The binder covered a mostly helical face of a carrier domain-containing protein from Weeksellaceae, where a hydrophobic patch lay between a run of acidic residues and a polar stretch leading into a loop. All structures and binding effects described here were computed, and none was measured in a laboratory.

Target sequence: MSVNEFIKNFQSQLENTDTAIEPETAYSKESYWDSLTAMVIKVMIEDEYGVDIEPEQITAFKDINELYSFIVEKKQ

Starting antibody Fv: VH: QVQLVQSGAEVKKPGSSVKVSCKASGYTFTDYAISWVRQAPGQGLEWIGGIRIYNDRINYNAKFQGRVTITVDKSTTTAYMELSSLRSEDTAVYFCARLIHYNYRRGMDVWGQGTTVTVSS VL: DIQMTQSPSSLSASVGDRVTITCKASQSTVLGTAWYQQKPGKAPKFLIYAASNLESGVPDRFSGSGSGTDFTLTISSLQPEDFATYFCQQKRYGKFTFGQGTKLEIK

Here is the predicted structure of the unmutated complex.
């Protein structure tokens, strides 16, 4: 399980799947980020990682790195 | 055109196995998942399981865990569902469907024609 | 593990009627439900995703609404081709559940 694999999964959820996503991307500040996008990312995290996380929590993380680190910690 | 074509009808005895094929064409096979759904005569739809083609990730309905095996052959763009230890209540039409598993447009958008499996002695 | 209960299990209606079909999930949904239409001897047809969004080519007399556990499919003016069985569907943790179906018959 890697941050690069997580980034691919994350990108696949966006309307434009070629959107540049890096570990330091502050996704919640981008034009594509809204309540629907947060819900879609929650569903991806549930389906791919088996981790429950609320859209509000997802939106609150600084960047991809913080979100991914949280997911890794929750999976143990 | 996007199309899923399934193998023909099967008549099976209790205790045997059936393997249904689902040939996909007209789209990039690895971009989608394949889901398997059955429908007993006069009954509703029952999800069996599915496979995400890009990474071979499989999910099964717990009801079928241990009796069902879902596989794919990427070189022939064909998915397979094998159900073992057949019983009369497994008599149904078995569908494959292309599954959209990303963004908010999620669902089974293209379906195969169905394969009738009859289990009788 | 989600149970999806549709109501009614069947109904009779006339061309031009407004009909409403409901679907109740045993647990709250994340992206709402999908809806499918199935005619006898045919595969299901994808109608609605994420509770309220029409699939391309679906007539605008179809609409969906709802959130949480309660969802509704409405046909505003029933046409002859709309007589079919309708299924709602939900997913949690990569696993799908269909409602038991609602058969819509000509009166």
């Amino acid at each position: 399980m890697s941050v690069n694999e997580f980034i691919k999964n994350f990108q696949s959820q966006l309307e434009n799947t070629d959107t540049a996503i890096e570990p330091e991307t502050a996704y919640s500040k981008e034009s594509y980020w809204d309540s629907l996008t947060a819900m879609v990312i929650k569903v991806m995290i549930e389906d791919e990682y088996g981790v429950d996380i609320e859209p509000e929590q997802i939106t609150a993380f600084k960047d991809i790195n913080e979100l991914y680190s949280f997911i890794v910690e929750k999976k143990q | 055109q996007v199309q899923l074509v399934q193998s023909g009808a099967e008549v099976k005895k209790p205790g045997s196995s059936v393997k249904v094929s689902c040939k996909a064409s007209g789209y990039t096979f690895t971009d989608y998942a394949i889901s398997w759904v059955r429908q007993a005569p006069g009954q509703g739809l029952e999800w069996i399981g599915g496979i995400r083609i890009y990474n071979d990730r499989i999910n099964y309905n717990a009801k079928f865990q241990g009796r069902v095996t879902i596989t794919v052959d990427k070189s022939t763009t064909t998915a397979y569902m094998e159900l073992s230890s057949l019983r009369s209540e497994d008599t149904a039409v078995y569908f494959c469907a292309r599954l959209i598993h990303y963004n908010y447009r999620r669902g089974m958008d293209v379906w195969g024609q169905g394969t009738t499996v009859t289990v009788s002695s | 593990d989600i149970q999806m209960t549709q109501s009614p299990s069947s109904l009779s209606a006339s061309v031009g009627d407004r009909v409403t079909i409901t679907c109740k999930a045993s647990q709250s949904t994340v992206l709402g439900t999908a809806w499918y239409q199935q005619k006898p001897g045919k595969a299901p047809k994808f109608l609605i995703y994420a509770a309220s969004n029409l699939e391309s080519g679906v007539p605008d007399r179809f609409s969906g609404s709802g959130s949480g556990t309660d969802f509704t499919l409405t046909i505003s003016s029933l046409q002859p081709e709309d007589f079919a069985t309708y299924f709602c569907q939900q997913k949690r943790y990569g696993k799908f559940t269909f409602g038991q179906g609602t058969k819509l018959e000509i009166k």

Numbering runs sequentially along each chain. Binder residues carry VH or VL, and residues without a prefix are the target's. Each mutant was built on the running best, initially the starting Fv, and compared with it.

VH Arg57 to Ser shortened a CDR-H2 residue that lay against Glu48, forming a salt bridge with it and a hydrogen bond to its backbone. Predicted binding was about the same. Serine made no lasting contact, while VH Tyr54 gained a hydrogen bond to Asn9, which may have offset the loss.

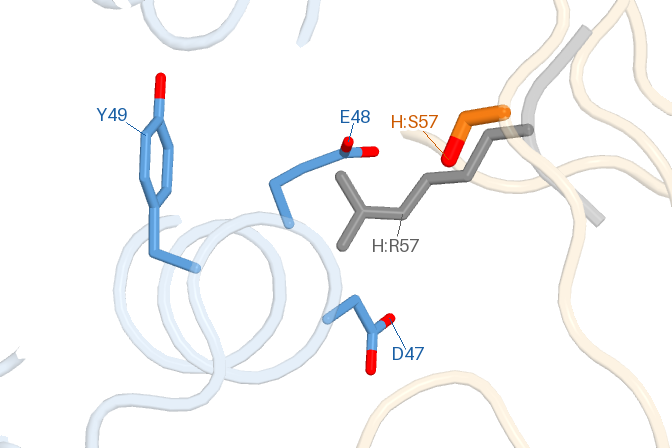
VH Arg57 to Ser, with the old side chain gray, the new one orange, and target Asp47, Glu48 and Tyr49 blue. Throughout, dashed lines are the polar contacts of just the one model drawn; the text goes by what most predictions agree on, which may be fewer bonds.

VH Arg52 to Asn removed the other CDR-H2 salt bridge to Glu48. The mutant was predicted to bind about as well as the start. Asparagine hydrogen-bonded to Glu48, so a neutral polar partner apparently sufficed.

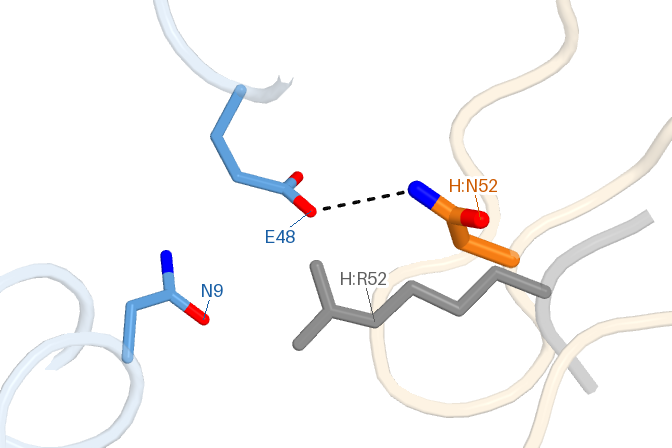
VH Arg52 to Asn beside target Asn9 and Glu48.

VH Arg52 to Lys offered Glu48 a different positive group. This too left predicted binding level. Lysine kept the salt bridge, as expected of a conservative replacement, and VH Asn103 made a backbone-to-backbone hydrogen bond with Gln13.

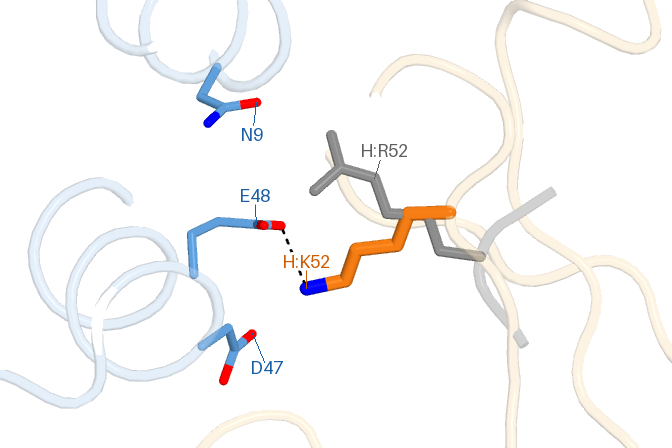
VH Arg52 to Lys beside target Asn9, Asp47 and Glu48.

VH Arg57 to Lys preserved the charge of the arginine that held both the side chain and backbone of Glu48. Computed binding hardly moved. Lysine only grazed Asp47 and Glu48, suggesting that those arginine contacts contributed little overall.

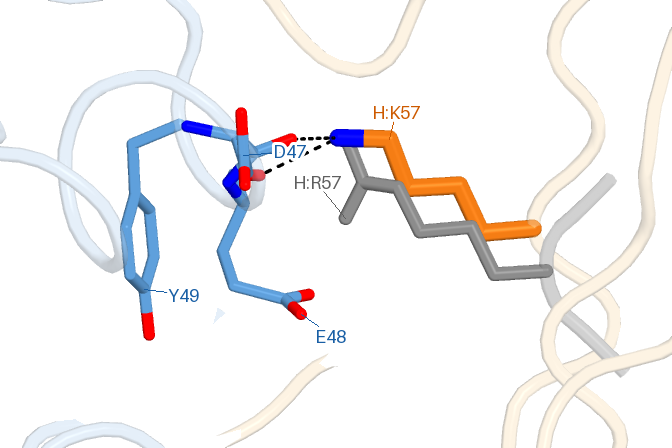
VH Arg57 to Lys near target Asp47, Glu48 and Tyr49.

In CDR-H3, VH Asn103 to Ser altered a residue whose backbone hydrogen-bonded to Gln13. No real difference in affinity was predicted. Serine merely brushed Ser12, Gln13 and Val40, so neither short side chain seemed to do much.

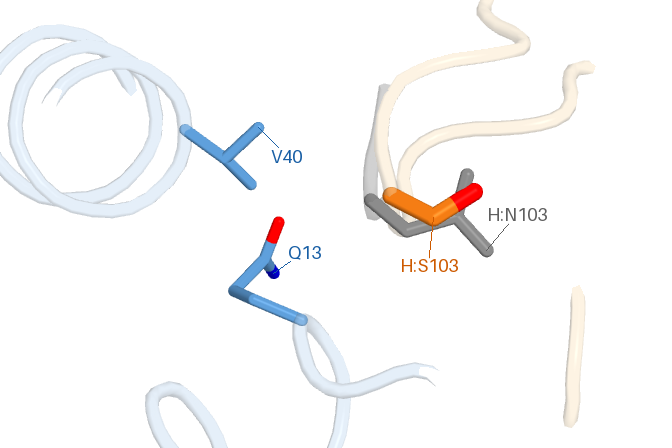
VH Asn103 to Ser near target Gln13 and Val40.

VL Arg92 to His replaced a CDR-L3 residue that rested on Glu46 and paired with its charge. Predicted binding stayed similar. Histidine found no stable partner. VL Tyr93 lost its hydrogen bond to Asp52 but settled against Gly50, and VH Asn55 gained one to Glu5, perhaps balancing the losses.

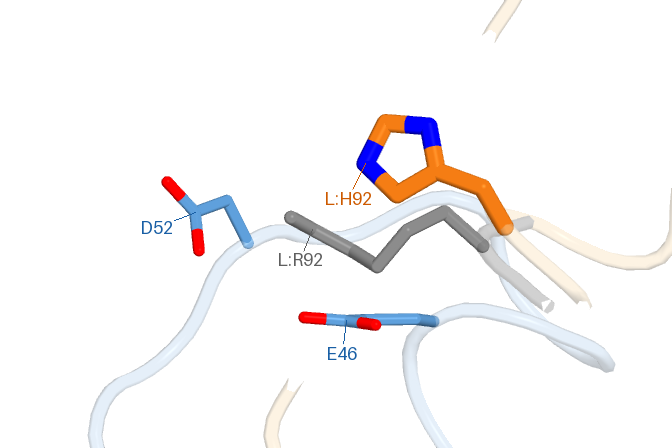
VL Arg92 to His with target Glu46 and Asp52.

VH Arg57 to Asn put a short amide in place of the arginine bridging to Glu48. The prediction was again a tie. Asparagine hydrogen-bonded to Glu48, and this position appeared not to need a salt bridge. None of the changes so far was carried forward.

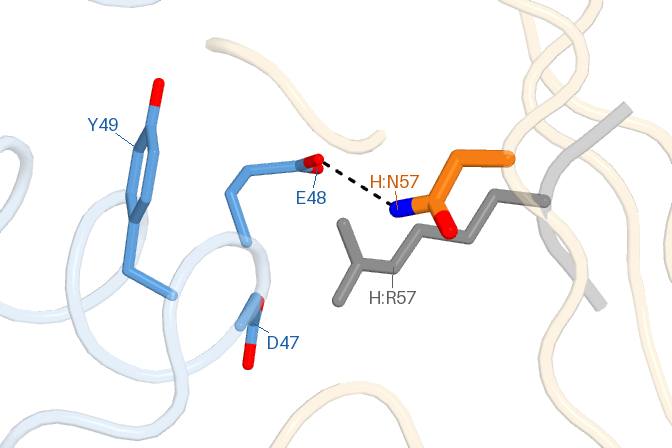
VH Arg57 to Asn with target Asp47, Glu48 and Tyr49.

VH Arg106 to Ile came together with VL Leu31 to Lys. The CDR-H3 arginine had hydrogen-bonded to Gln13 and leaned on Val43, while the CDR-L1 leucine had covered Met39, Val40 and Val43. This mutant was predicted to bind far more weakly and was dropped. It could not be placed reliably on the target, so its contacts were unknown. Burying a charged lysine against hydrophobic residues was a plausible cost, but the pair did not isolate either change.

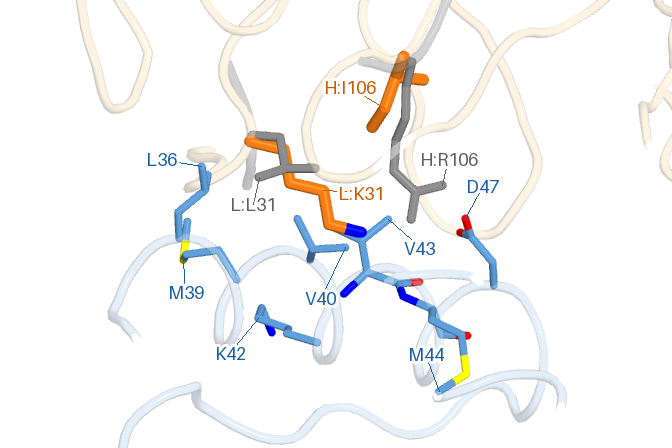
VL Leu31 to Lys and VH Arg106 to Ile, overlaid on the earlier pose, with target residues including Met39, Val40, Val43 and Asp47.

VH Asn103 to Arg lengthened the residue that had engaged Gln13 through its own backbone. It was predicted to bind more tightly and became the running best. Arginine hydrogen-bonded to the Gln13 backbone and lay along Leu14 and Glu15. Hydrogen bonds also appeared from VH Tyr102 to the Glu15 backbone and from VH Asn55 to Glu5. The added reach probably helped CDR-H3 engage the target's loop.

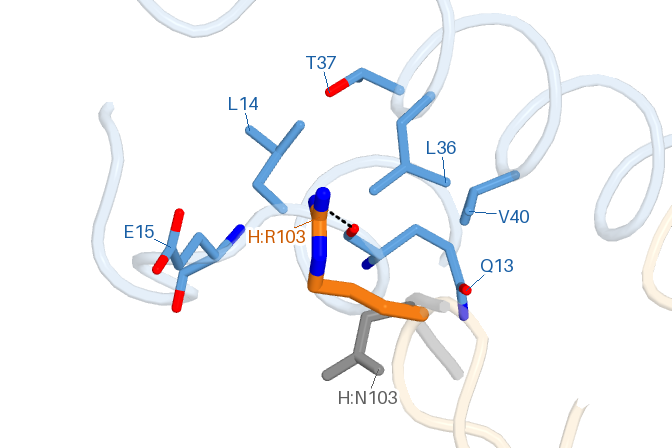
VH Asn103 to Arg among target Gln13, Leu14, Glu15, Leu36, Thr37 and Val40.

VH Arg103 to Asp then reversed the charge facing Gln13, Leu14 and Glu15. Predicted affinity was about equal, and arginine stayed. Aspartate only skimmed Ser12 and Gln13, but the binder shifted: VH Asp31 formed a salt bridge with Lys8 and VH Ile100 met Ser12 and Thr17, while VH Arg57 and VH Tyr102 lost contacts. The rearrangement may have compensated, so positive charge here did not look essential.

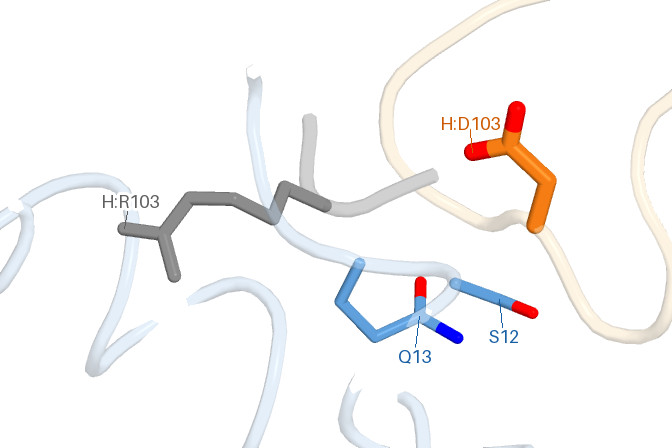
VH Arg103 to Asp near target Ser12 and Gln13, with the old binder overlaid on the new pose.

VL Lys91 to Thr removed a CDR-L3 side chain that sat against Asp47 in a salt bridge. Modelled binding was essentially unchanged, and the mutant was set aside. Threonine had no persistent contact, and VH Arg106 lost its bond to Gln13. New hydrogen bonds from VH His101 to Asp47 and from VH Tyr102 to the Leu14 backbone possibly made up the difference.

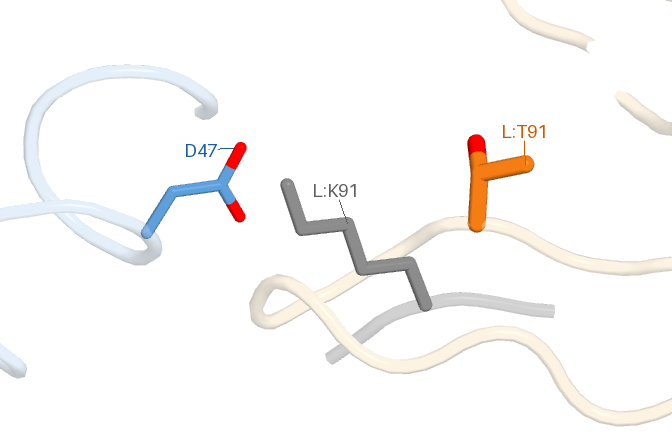
VL Lys91 to Thr beside target Asp47.

VH Arg106 to Met replaced a residue that now bridged to Asp47 as well as touching Gln13 and Val43. It was predicted to bind comparably and was not kept. Methionine held no steady contact. Among other adjustments, VH Arg103 reached Thr37 and VL Arg92 paired with Asp52, while CDR-H2 lost contacts with Glu5 and Lys8. This tolerance hinted that VL Lys31 had been the trouble in the earlier pair, although branched isoleucine need not behave like methionine.

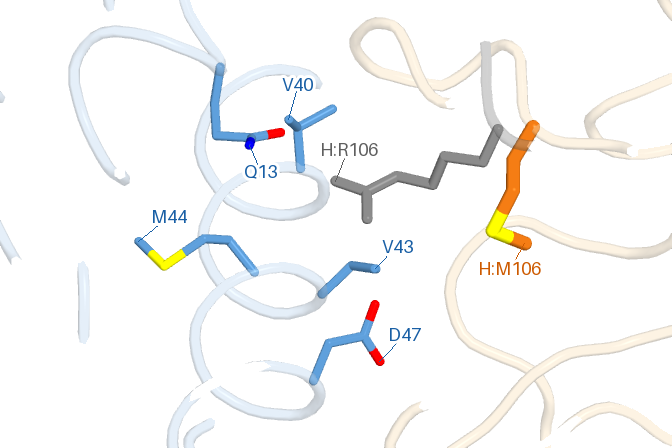
VH Arg106 to Met among target Gln13, Val40, Val43, Met44 and Asp47.

VL Val30 to Ile slightly enlarged a CDR-L1 residue resting on Lys42 and Val43. Predicted binding held level, so valine remained. Isoleucine kept both contacts and also reached Met39, apparently adding too little to matter.

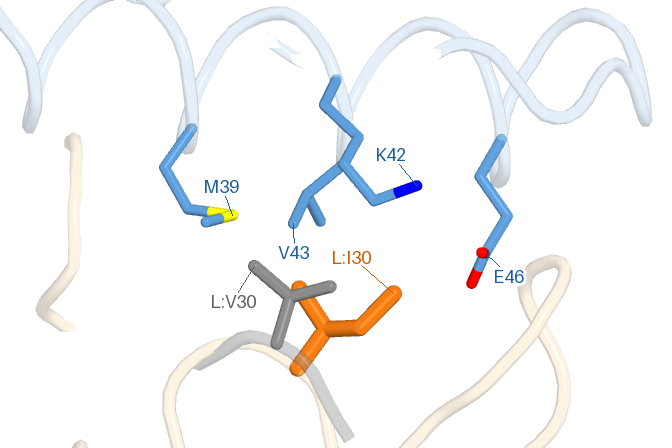
VL Val30 to Ile with target Met39, Lys42, Val43 and Glu46.

VH Arg103 to Lys was combined with VL Tyr93 to Ile. The arginine had run along Gln13, Leu14 and Glu15. The CDR-L3 tyrosine had lain against Glu46 and Asp52, hydrogen-bonding to Asp52 and, through its backbone, to Asp47. The pair was predicted to bind far more weakly and was discarded. No dependable pose emerged. Trading a flat ring for a branched side chain may have disturbed CDR-L3, but a contribution from the lysine could not be excluded.

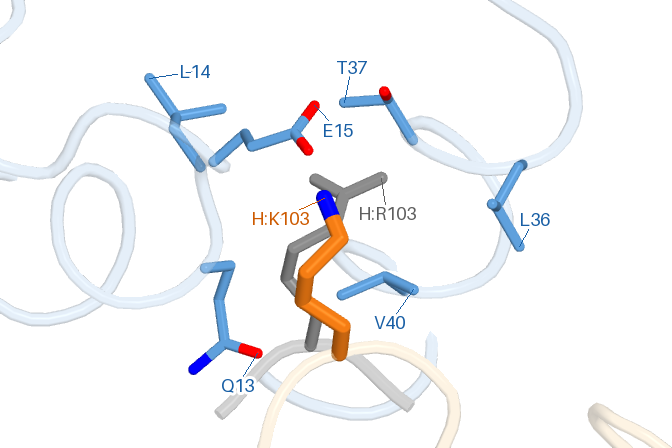
VH Arg103 to Lys among target Gln13, Leu14, Glu15, Leu36, Thr37 and Val40.

VL Lys91 to Arg retained the positive charge paired with Asp47. This mutant was predicted to bind more tightly and took over as the running best. Arginine still lay on Asp47 but formed salt bridges with both Glu46 and Asp47. Its broad guanidinium group probably helped by spanning neighbouring carboxylates, which neither lysine nor threonine had done.

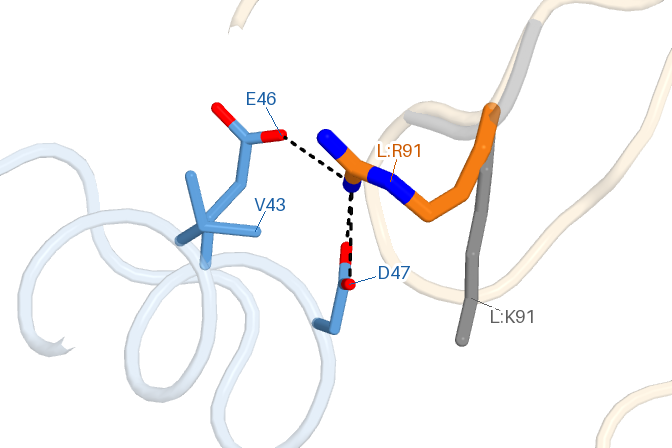
VL Lys91 to Arg beside target Val43, Glu46 and Asp47.

VH Tyr54 to Phe and VL Tyr93 to Phe each removed a hydroxyl. The CDR-H2 tyrosine had touched Lys8 and hydrogen-bonded to Asn9, while the CDR-L3 tyrosine had engaged Glu46, Asp47 and Asp52. Tighter binding was predicted, and both changes were carried forward. VH Phe54 nestled against Glu5, Lys8 and Asn9, and VH Arg52 picked up a hydrogen bond to Asn9. VL Phe93 covered Glu46, Gly50 and Asp52, with its backbone bonding to Glu46 and Asp47. Better seating of one or both rings may have outweighed the lost hydroxyls and a new approach of VL Arg92 to the like-charged Lys42, but neither change could be credited alone.

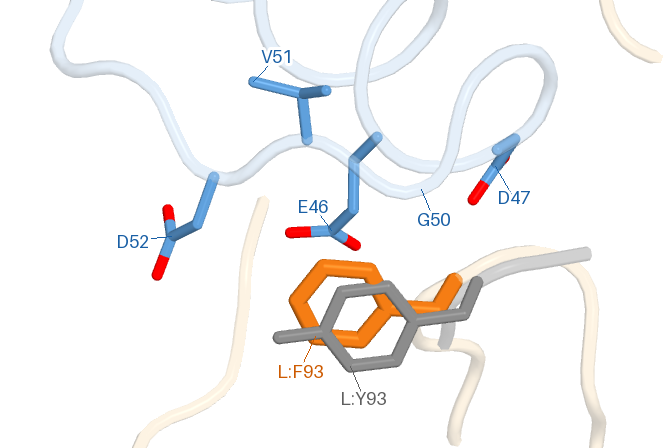
VL Tyr93 to Phe with target Glu46, Asp47, Gly50, Val51 and Asp52.

VH Tyr104 to Ile exchanged a CDR-H3 ring resting on Leu36 for a smaller aliphatic group. The mutant was predicted to bind more tightly and was kept. Isoleucine made only glancing contact with Leu36 and Val40, so the contacts did not explain the gain.

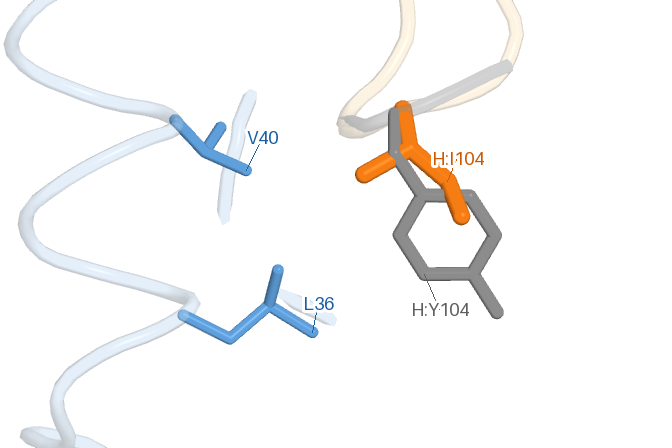
VH Tyr104 to Ile near target Leu36 and Val40.

That mutant was the best overall and was predicted to bind far more tightly than the start, with a confidently modelled interface. It carried VH Phe54, VH Arg103, VH Ile104, VL Arg91 and VL Phe93.

Final Fv: VH: QVQLVQSGAEVKKPGSSVKVSCKASGYTFTDYAISWVRQAPGQGLEWIGGIRIFNDRINYNAKFQGRVTITVDKSTTTAYMELSSLRSEDTAVYFCARLIHYRIRRGMDVWGQGTTVTVSS VL: DIQMTQSPSSLSASVGDRVTITCKASQSTVLGTAWYQQKPGKAPKFLIYAASNLESGVPDRFSGSGSGTDFTLTISSLQPEDFATYFCQQRRFGKFTFGQGTKLEIK

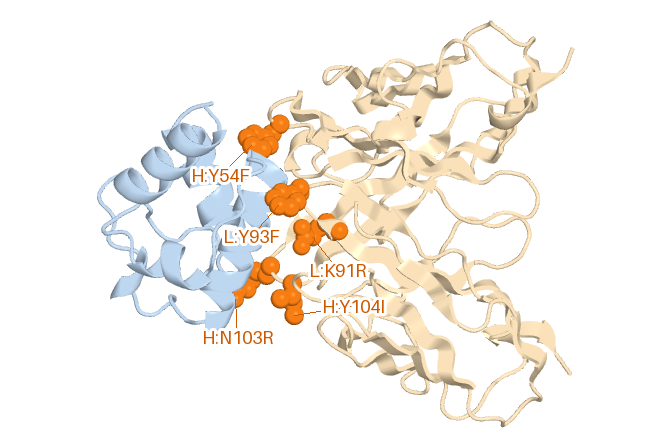
The final complex, with the target pale blue, the binder pale orange and side chains that differ from the start as orange spheres.

At the target's acidic run, the predictions favored arginine at VL 91 to span Glu46 and Asp47, beside an aromatic ring at VL 93 and backbone hydrogen bonds from VL 93 and VL Gly94. Over Met39 and Val43, they were consistent with keeping nonpolar side chains at VL 30 and VL 31. Along Gln13 to Glu15, they preferred arginine to asparagine at VH 103, though aspartate matched it in a shifted pose. They also favored isoleucine over tyrosine at VH 104, and phenylalanines at VH 54 and VL 93 taken together.

The salt bridges from VH 52, VH 57, VH 106 and VL 92 could each be given up singly at little predicted cost. What the predictions argued against were the combinations that put lysine at VL 31 with isoleucine at VH 106, or removed the VL 93 ring while placing lysine at VH 103.